The site on this type II toxin-antitoxin system HicA family toxin posed a problem of mixed chemistry. Its helices exposed a patch of aliphatic side chains edged by carboxylates, so a binder had to cover a greasy surface while accommodating charged groups that are costly to remove from water. All structures and binding changes described here were predicted by computation, and none was observed experimentally.

Target sequence: MLRPADPRKVVRVLSDLGFSCTRKRGSHLIMQHPDGRTTVIPFHSGEEIQRGLLRSIINDVGIDKDVFVSLLQGE

Starting nanobody (VHH), numbered sequentially along the chain: QLQLVESGGGLVQAGGSLRLSCTASGSPNWMGWFRQGPGKEREFVASISVSDGSTYYVDSVKGRFTISRDNAKNTLYLQMNSLKSEDTAVYYCAAIVVTSTSLTDHWGKGTRVTVSS

Backbone model:
Amino acid sequence: MLRPADPRKVVRVLSDLGFSCTRKRGSHLIMQHPDGRTTVIPFHSGEEIQRGLLRSIINDVGIDKDVFVSLLQGE
Amino acid sequence: QLQLVESGGGLVQAGGSLRLSCTASGSPNWMGWFRQGPGKEREFVASISVSDGSTYYVDSVKGRFTISRDNAKNTLYLQMNSLKSEDTAVYYCAAIVVTSTSLTDHWGKGTRVTVSS
Repeated sequence: MLRPADPRKVVRVLSDLGFSCTRKRGSHLIMQHPDGRTTVIPFHSGEEIQRGLLRSIINDVGIDKDVFVSLLQGE
Repeated sequence: QLQLVESGGGLVQAGGSLRLSCTASGSPNWMGWFRQGPGKEREFVASISVSDGSTYYVDSVKGRFTISRDNAKNTLYLQMNSLKSEDTAVYYCAAIVVTSTSLTDHWGKGTRVTVSS
């Protein structure tokens, strides 16, 4: 079951997986992997990423949901 | 293509011990164990970062299970002590491979652990 996540941990996990921030649109970070995968992270102080958006981010990343969640917990 | 092969599962009485092994055909960046009990969702058990050796455990196994890795053999271990009936599950080895051009996750077929009361 997905829980709301700290965007700082999400960005760190994405960086560990080879994504980098290539563009910022307001408070939204555009994170891209060299293989062409792209996702968007809302990065507001004090705001968690809710389950629906987190699921979308995990889908964009393209690895198993349970593996991604375990990486978040290890941060 | 990275392949993961688990072994070491079996039937054991409560209070007993088992050691699971997972041999990888390459050098992943992260490895971990997951398990799926009867009628339950798959859950995280333990993981190890290959680069710095950091380990993480789900609370229910802390103090009872130990994850380790033999870098020379690309083999991940899970030492399971003080086993409980709640530990009955198929245990899966998982890994992440990150290269300059790819990101992939890989899974073994699983090894069954049955803990009799």

In the starting complex, binder W30, F34, I96 and W107 surrounded target V67, while binder R42 formed salt bridges with target D64 and D66. Each mutant was built on the working design, the best obtained up to that point.

V98M/L103N, in CDR3, left predicted binding about level and was not kept. Methionine rested against target L17, as valine had. Binder L103 had contacted target L17, H33 and I63, with a hydrogen bond from its backbone to R37. Asparagine lost H33 and I63 but hydrogen-bonded to R37 and the L17 backbone, possibly in compensation. Binder Y56 also lost its hydrogen bond to target G74.

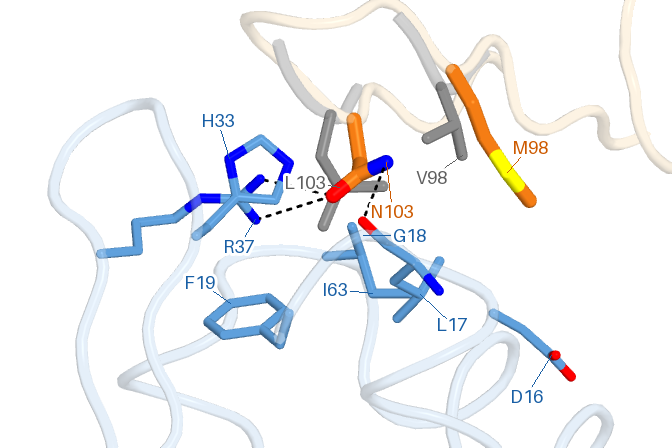
V98M/L103N near target L17, H33, R37 and I63, with old side chains in gray, new ones in orange and target residues in blue. Here and below, any dashes link polar atoms that lie close in one sampled model; the text counts only contacts that most of the models share.

Once Y56Q was introduced just beyond CDR2, the binder was predicted to bind more tightly, and this mutant became the working design. Tyrosine had lain against target G74 and hydrogen-bonded to its backbone, whereas glutamine bonded to the backbones of both S70 and G74. A slimmer polar side chain may have suited this helix end better. Binder I96 also gained contact with target L17.

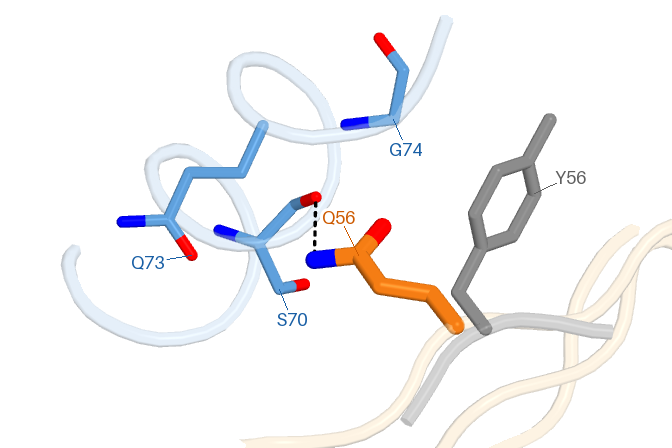
Y56Q beside target S70, Q73 and G74.

The S100P mutant's modelled grip was tighter than before, and the edit was carried forward. Both serine and proline only grazed target P34, so contacts did not explain the gain. Proline restricts the backbone and might have steadied CDR3.

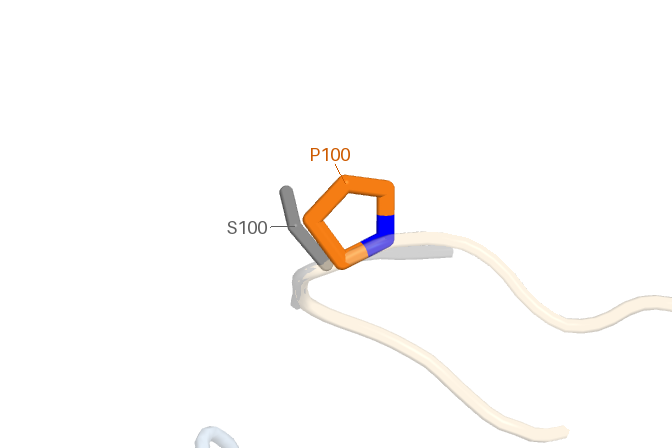
S100P, with no target residue near enough to be drawn.

For Q56L/L103W, predicted binding fell sharply, and the pair was discarded. No reliable complex emerged. Leucine could not provide the side-chain hydrogen bonds of binder Q56, and tryptophan may have been too large for the pocket lined by target L17, H33, R37 and I63, but the two effects could not be separated.

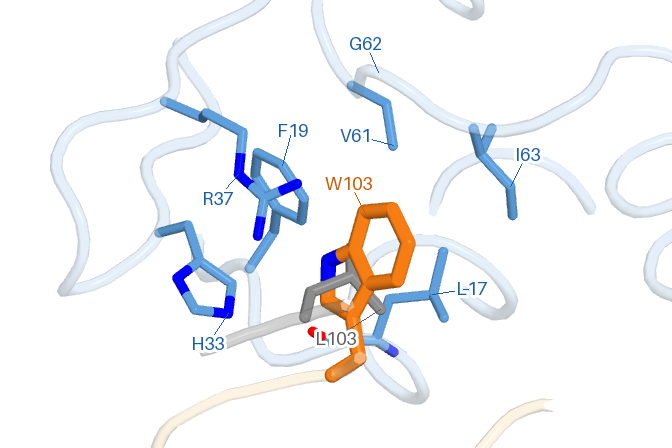
L103W among target L17, H33, R37 and I63.

With V98Y in place, the binder was expected to bind much as before, so valine stayed. Tyrosine leaned on target L17 just as valine had, and its ring and hydroxyl found no additional partner.

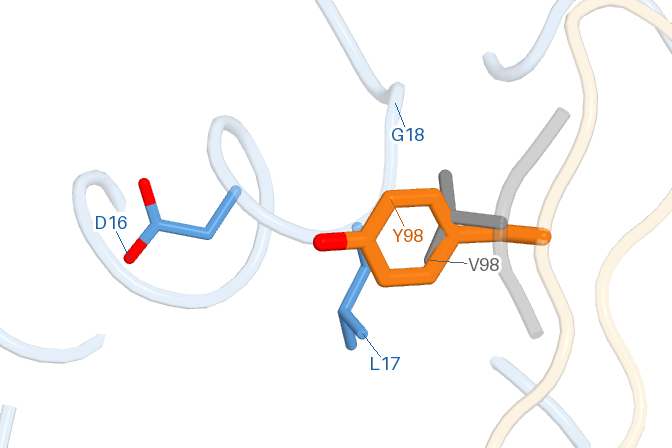
V98Y beside target D16, L17 and G18.

The W30L/I96Y mutant's computed grip was far looser, and it was rejected. Binder W30 in CDR1 and I96 in CDR3 had both covered target V67 and L71, with I96 also reaching L17. The mutant could not be placed with confidence. Shrinking one side chain while enlarging the other plausibly spoiled a close hydrophobic fit, although either edit could have been responsible.

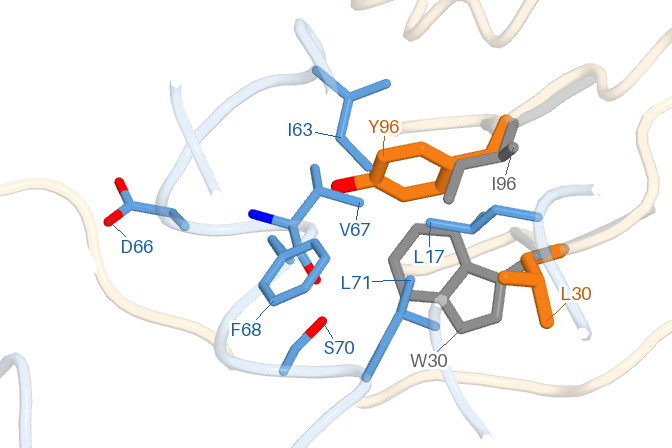
W30L/I96Y laid onto the earlier design's pose, near target L17, V67 and L71.

L103H sent predicted binding steeply downward and was dropped. Leucine had occupied the pocket between target L17, H33, R37 and I63, whereas the histidine mutant had no well-defined binding mode. A polar imidazole was probably a poor partner for the aliphatic walls.

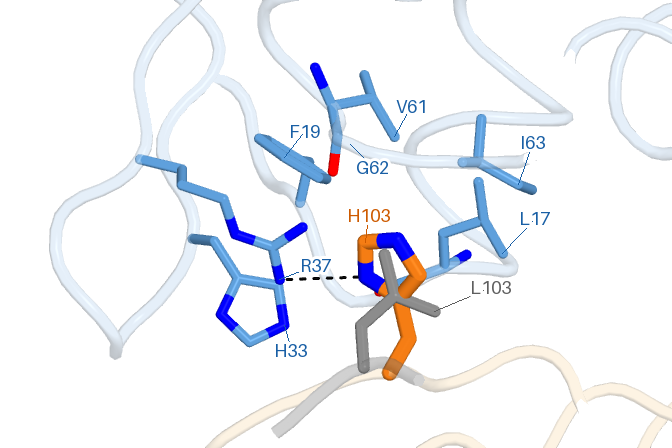
L103H among target L17, H33, R37 and I63.

Once L103F was made, the binder was predicted to bind about as before, and leucine was retained. Phenylalanine preserved the pocket contacts and the backbone hydrogen bond to target R37, and also reached target F19 and V61. Binder I96, however, lost target L17. The pocket apparently accepted a nonpolar ring without rewarding the extra contact.

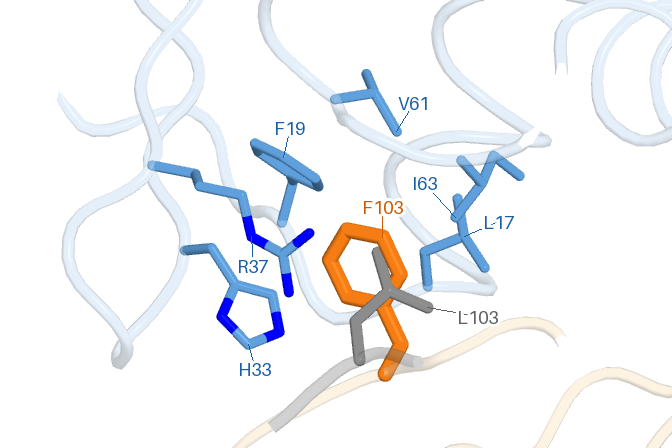
L103F among target L17, F19, H33, R37, V61 and I63.

The Q56Y/D105E mutant's modelled hold was looser than before, and neither edit was kept. The restored tyrosine contacted and hydrogen-bonded to target Q73, replacing glutamine's bonds to the S70 and G74 backbones. In CDR3, glutamate kept aspartate's contact with target I63 and its bond to the D64 backbone, and also pressed against D64. Binder I96 shifted from target L17 to I63. Either edit could have contributed to the loss.

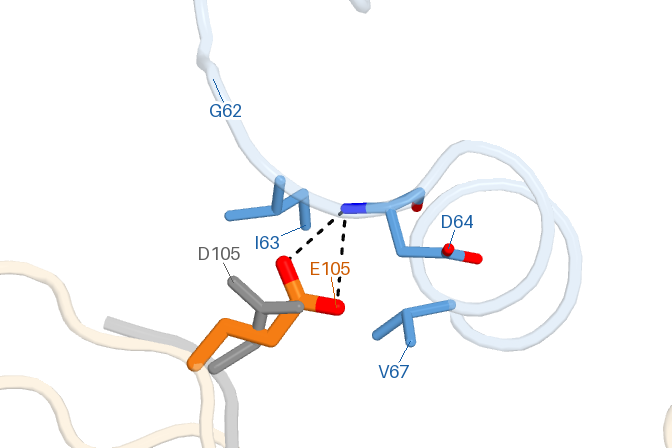
D105E beside target I63, D64 and V67.

For D105K, predicted binding dropped steeply, and aspartate was retained. Binder D105 lay near the like charge of target D64, so lysine might have seemed complementary, yet it yielded no dependable complex. Aspartate had also hydrogen-bonded to the D64 backbone, presumably as an acceptor, a role that lysine's side chain cannot fill.

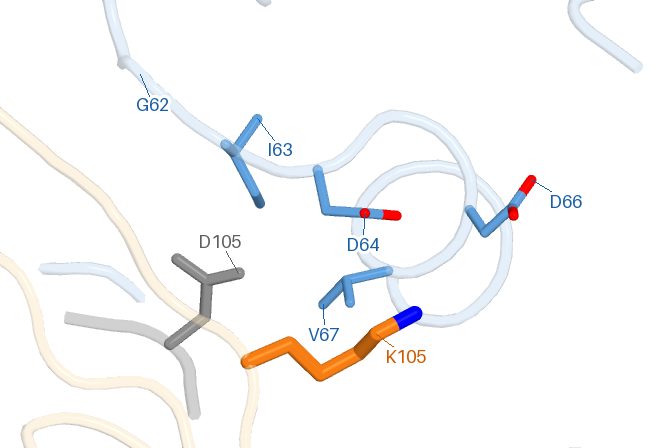
D105K near target I63, D64 and D66.

Once S49R was introduced in CDR2, the binder was expected to bind more tightly, and the edit joined the working design. Serine had made no lasting contact. The much longer arginine reached target E75 and formed a salt bridge, apparently extending the interface to the acidic rim.

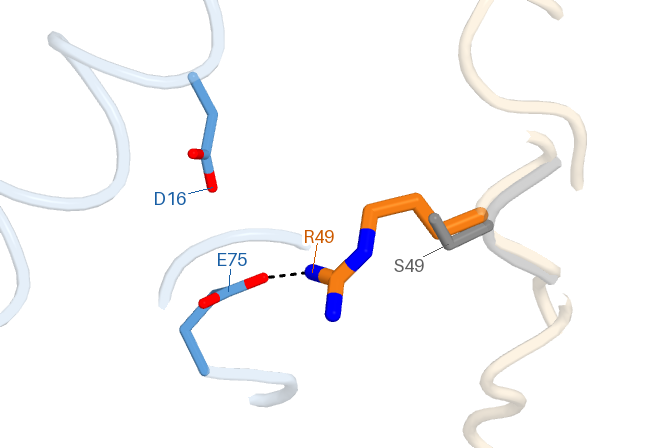
S49R with target D16 and E75.

The V98L/L103Q mutant's predicted grip was much looser, and it was set aside. Both original residues had touched target L17, but no trustworthy arrangement was found for their replacements. An amide in the largely nonpolar pocket was a plausible cause, although neither edit was tested alone.

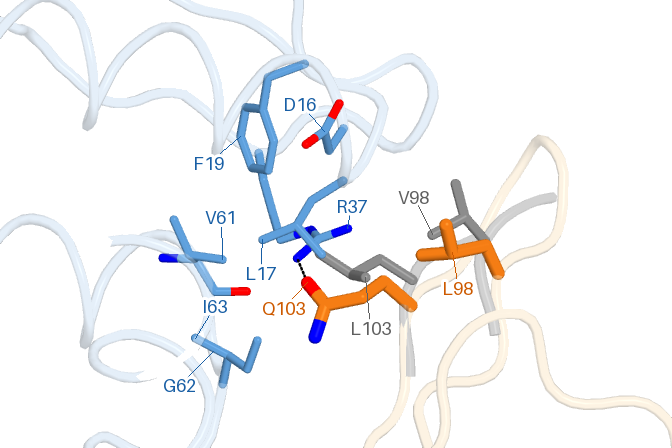
V98L/L103Q near target L17, F19, R37 and I63.

V98I/S102G moved predicted binding upward, and both CDR3 edits were carried forward. Isoleucine stayed on target L17, and glycine, like serine, only brushed target H33 and D35. Elsewhere, binder R49 gained a salt bridge with target D16, while binder I96 lost target L71. A small repositioning may have helped, but neither edit could be credited individually.

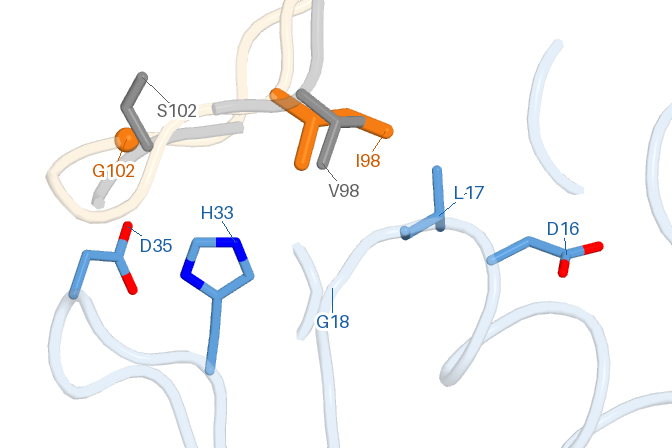
V98I/S102G near target D16, L17, H33 and D35.

With L103N made alone, the binder was predicted to bind far more loosely, so leucine stayed. Asparagine again touched target L17 and hydrogen-bonded to its backbone and to R37, while giving up H33 and I63. Binder I96 regained target L71. Here the polar bonds apparently failed to repay the lost packing. The contacts did not reveal why the same edit had been tolerated alongside V98M in the starting design.

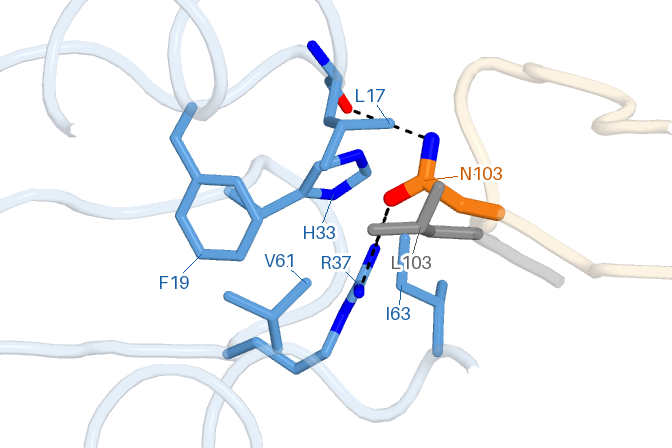
L103N among target L17, H33, R37 and I63.

The D105E mutant's computed grip was far looser than before, and it was rejected. Glutamate made the same contacts with target I63 and D64 as aspartate, including the backbone hydrogen bond, but binder I96 lost target L17. The extra methylene may have displaced CDR3, although the contacts hardly accounted for so large a loss.

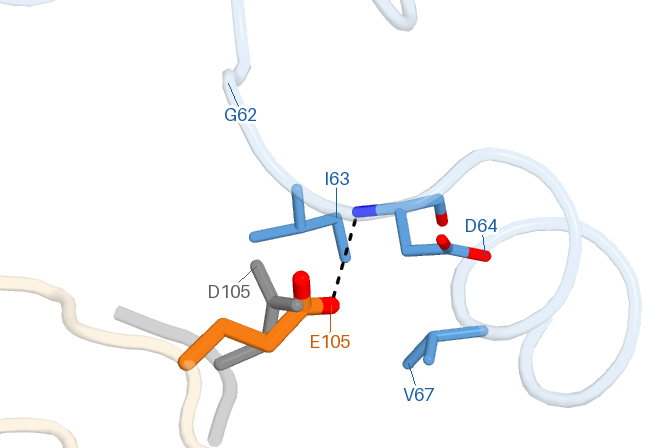
D105E beside target G62, I63, D64 and V67.

Q56S produced no clear shift in predicted binding, and glutamine was kept. Serine gave up the hydrogen bond to the target S70 backbone and scarcely reached G74. The earlier gain from Y56Q may therefore have owed more to removing the ring than to adding a bond.

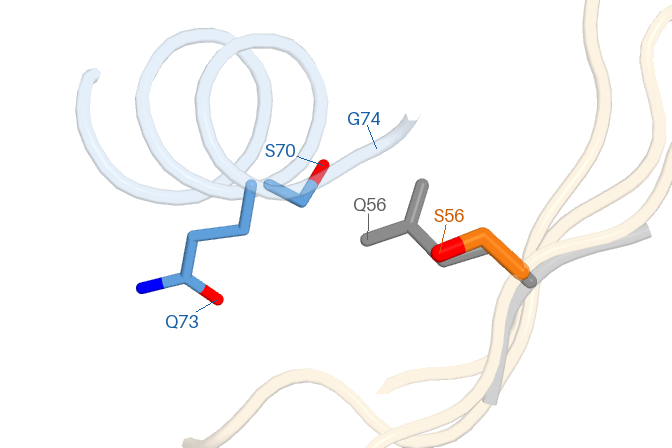
Q56S beside target S70, Q73 and G74.

Once R49F was made, the binder was expected to bind about as before, and arginine remained. Phenylalanine exchanged the salt bridge with target D16 for packing against D16 and L71. This suggested that reaching the target mattered more here than carrying a positive charge.

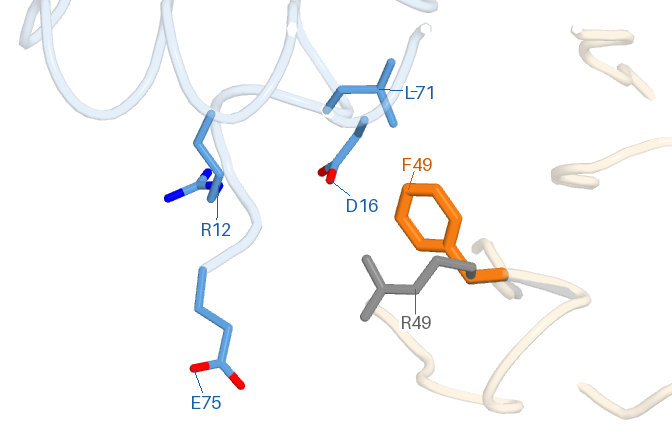
R49F near target R12, D16, L71 and E75.

The P100V mutant's modelled grip was neither clearly tighter nor looser, and proline stayed. Proline had skimmed target H33, P34 and D35, whereas valine formed a main-chain hydrogen bond with the D35 backbone. Branched valine also limits backbone freedom, so both residues may have supported a similar loop shape.

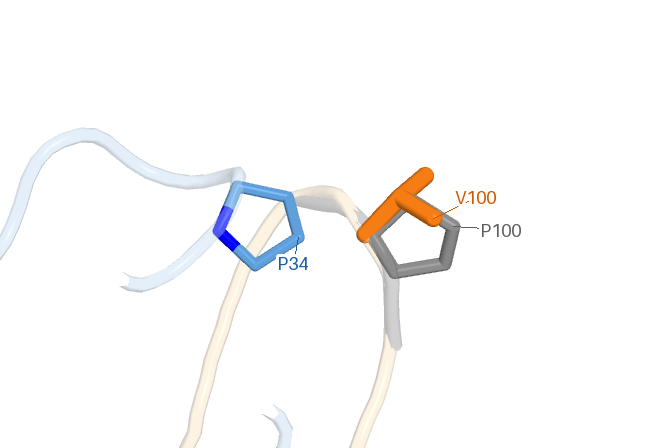
P100V beside target P34.

For P28V/D105E, predicted binding fell markedly, and the pair was discarded. Neither residue at binder position 28, in CDR1, steadily touched the target. Glutamate again reproduced aspartate's contacts, and binder Q56 regained a bond to the target G74 backbone. Because D105E alone had been similarly costly, it was the likelier cause.

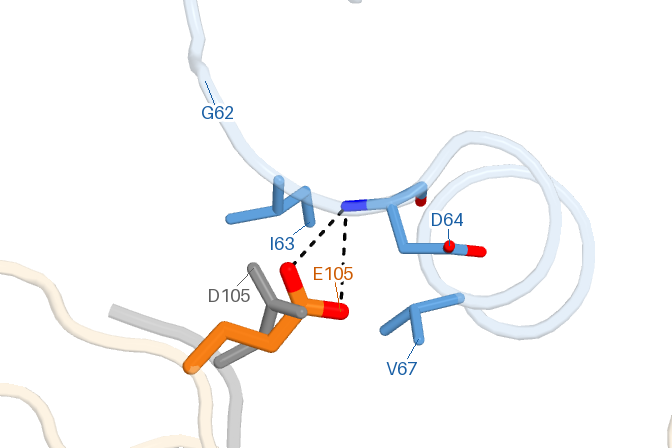
D105E near target I63, D64 and V67.

The best design overall carried S49R/Y56Q/V98I/S100P/S102G. Its interface was modelled with confidence, and its predicted binding was far better than that of the starting nanobody.

Final sequence: QLQLVESGGGLVQAGGSLRLSCTASGSPNWMGWFRQGPGKEREFVASIRVSDGSTQYVDSVKGRFTISRDNAKNTLYLQMNSLKSEDTAVYYCAAIVITPTGLTDHWGKGTRVTVSS

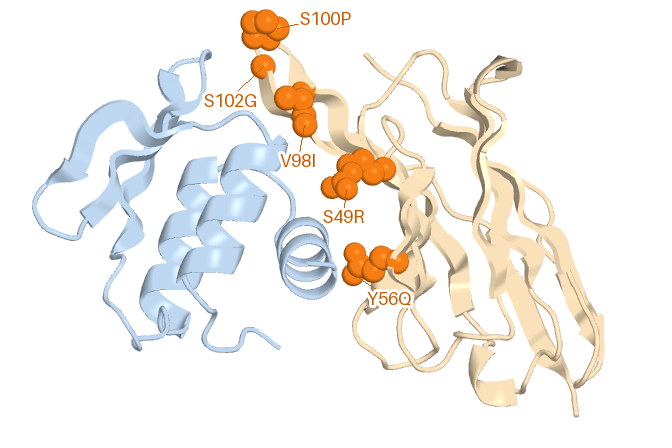
The final complex, with the target in pale blue, the binder in pale orange and side chains that differ from the start as orange spheres.

Taken together, the predictions favored a hydrophobic core in which binder W30, F34, I96 and W107 covered target V67 and its neighbors, flanked by binder F44 on target S70 and binder R42 paired with target D64 and D66. Around target L17, they favored a hydrophobic residue at binder position 98 and leucine or phenylalanine at 103. Binder position 105 was best served by aspartate bonded to the target D64 backbone, despite the neighboring like charge. At the binder's periphery, the preferences were for a long or bulky side chain at 49, a polar one smaller than tyrosine at 56, and proline or valine at 100, with G102 supported only in combination with I98. The predictions argued against polar residues at 103, against lengthening or reversing the charge of D105, and against the paired edits W30L/I96Y and Q56L/L103W.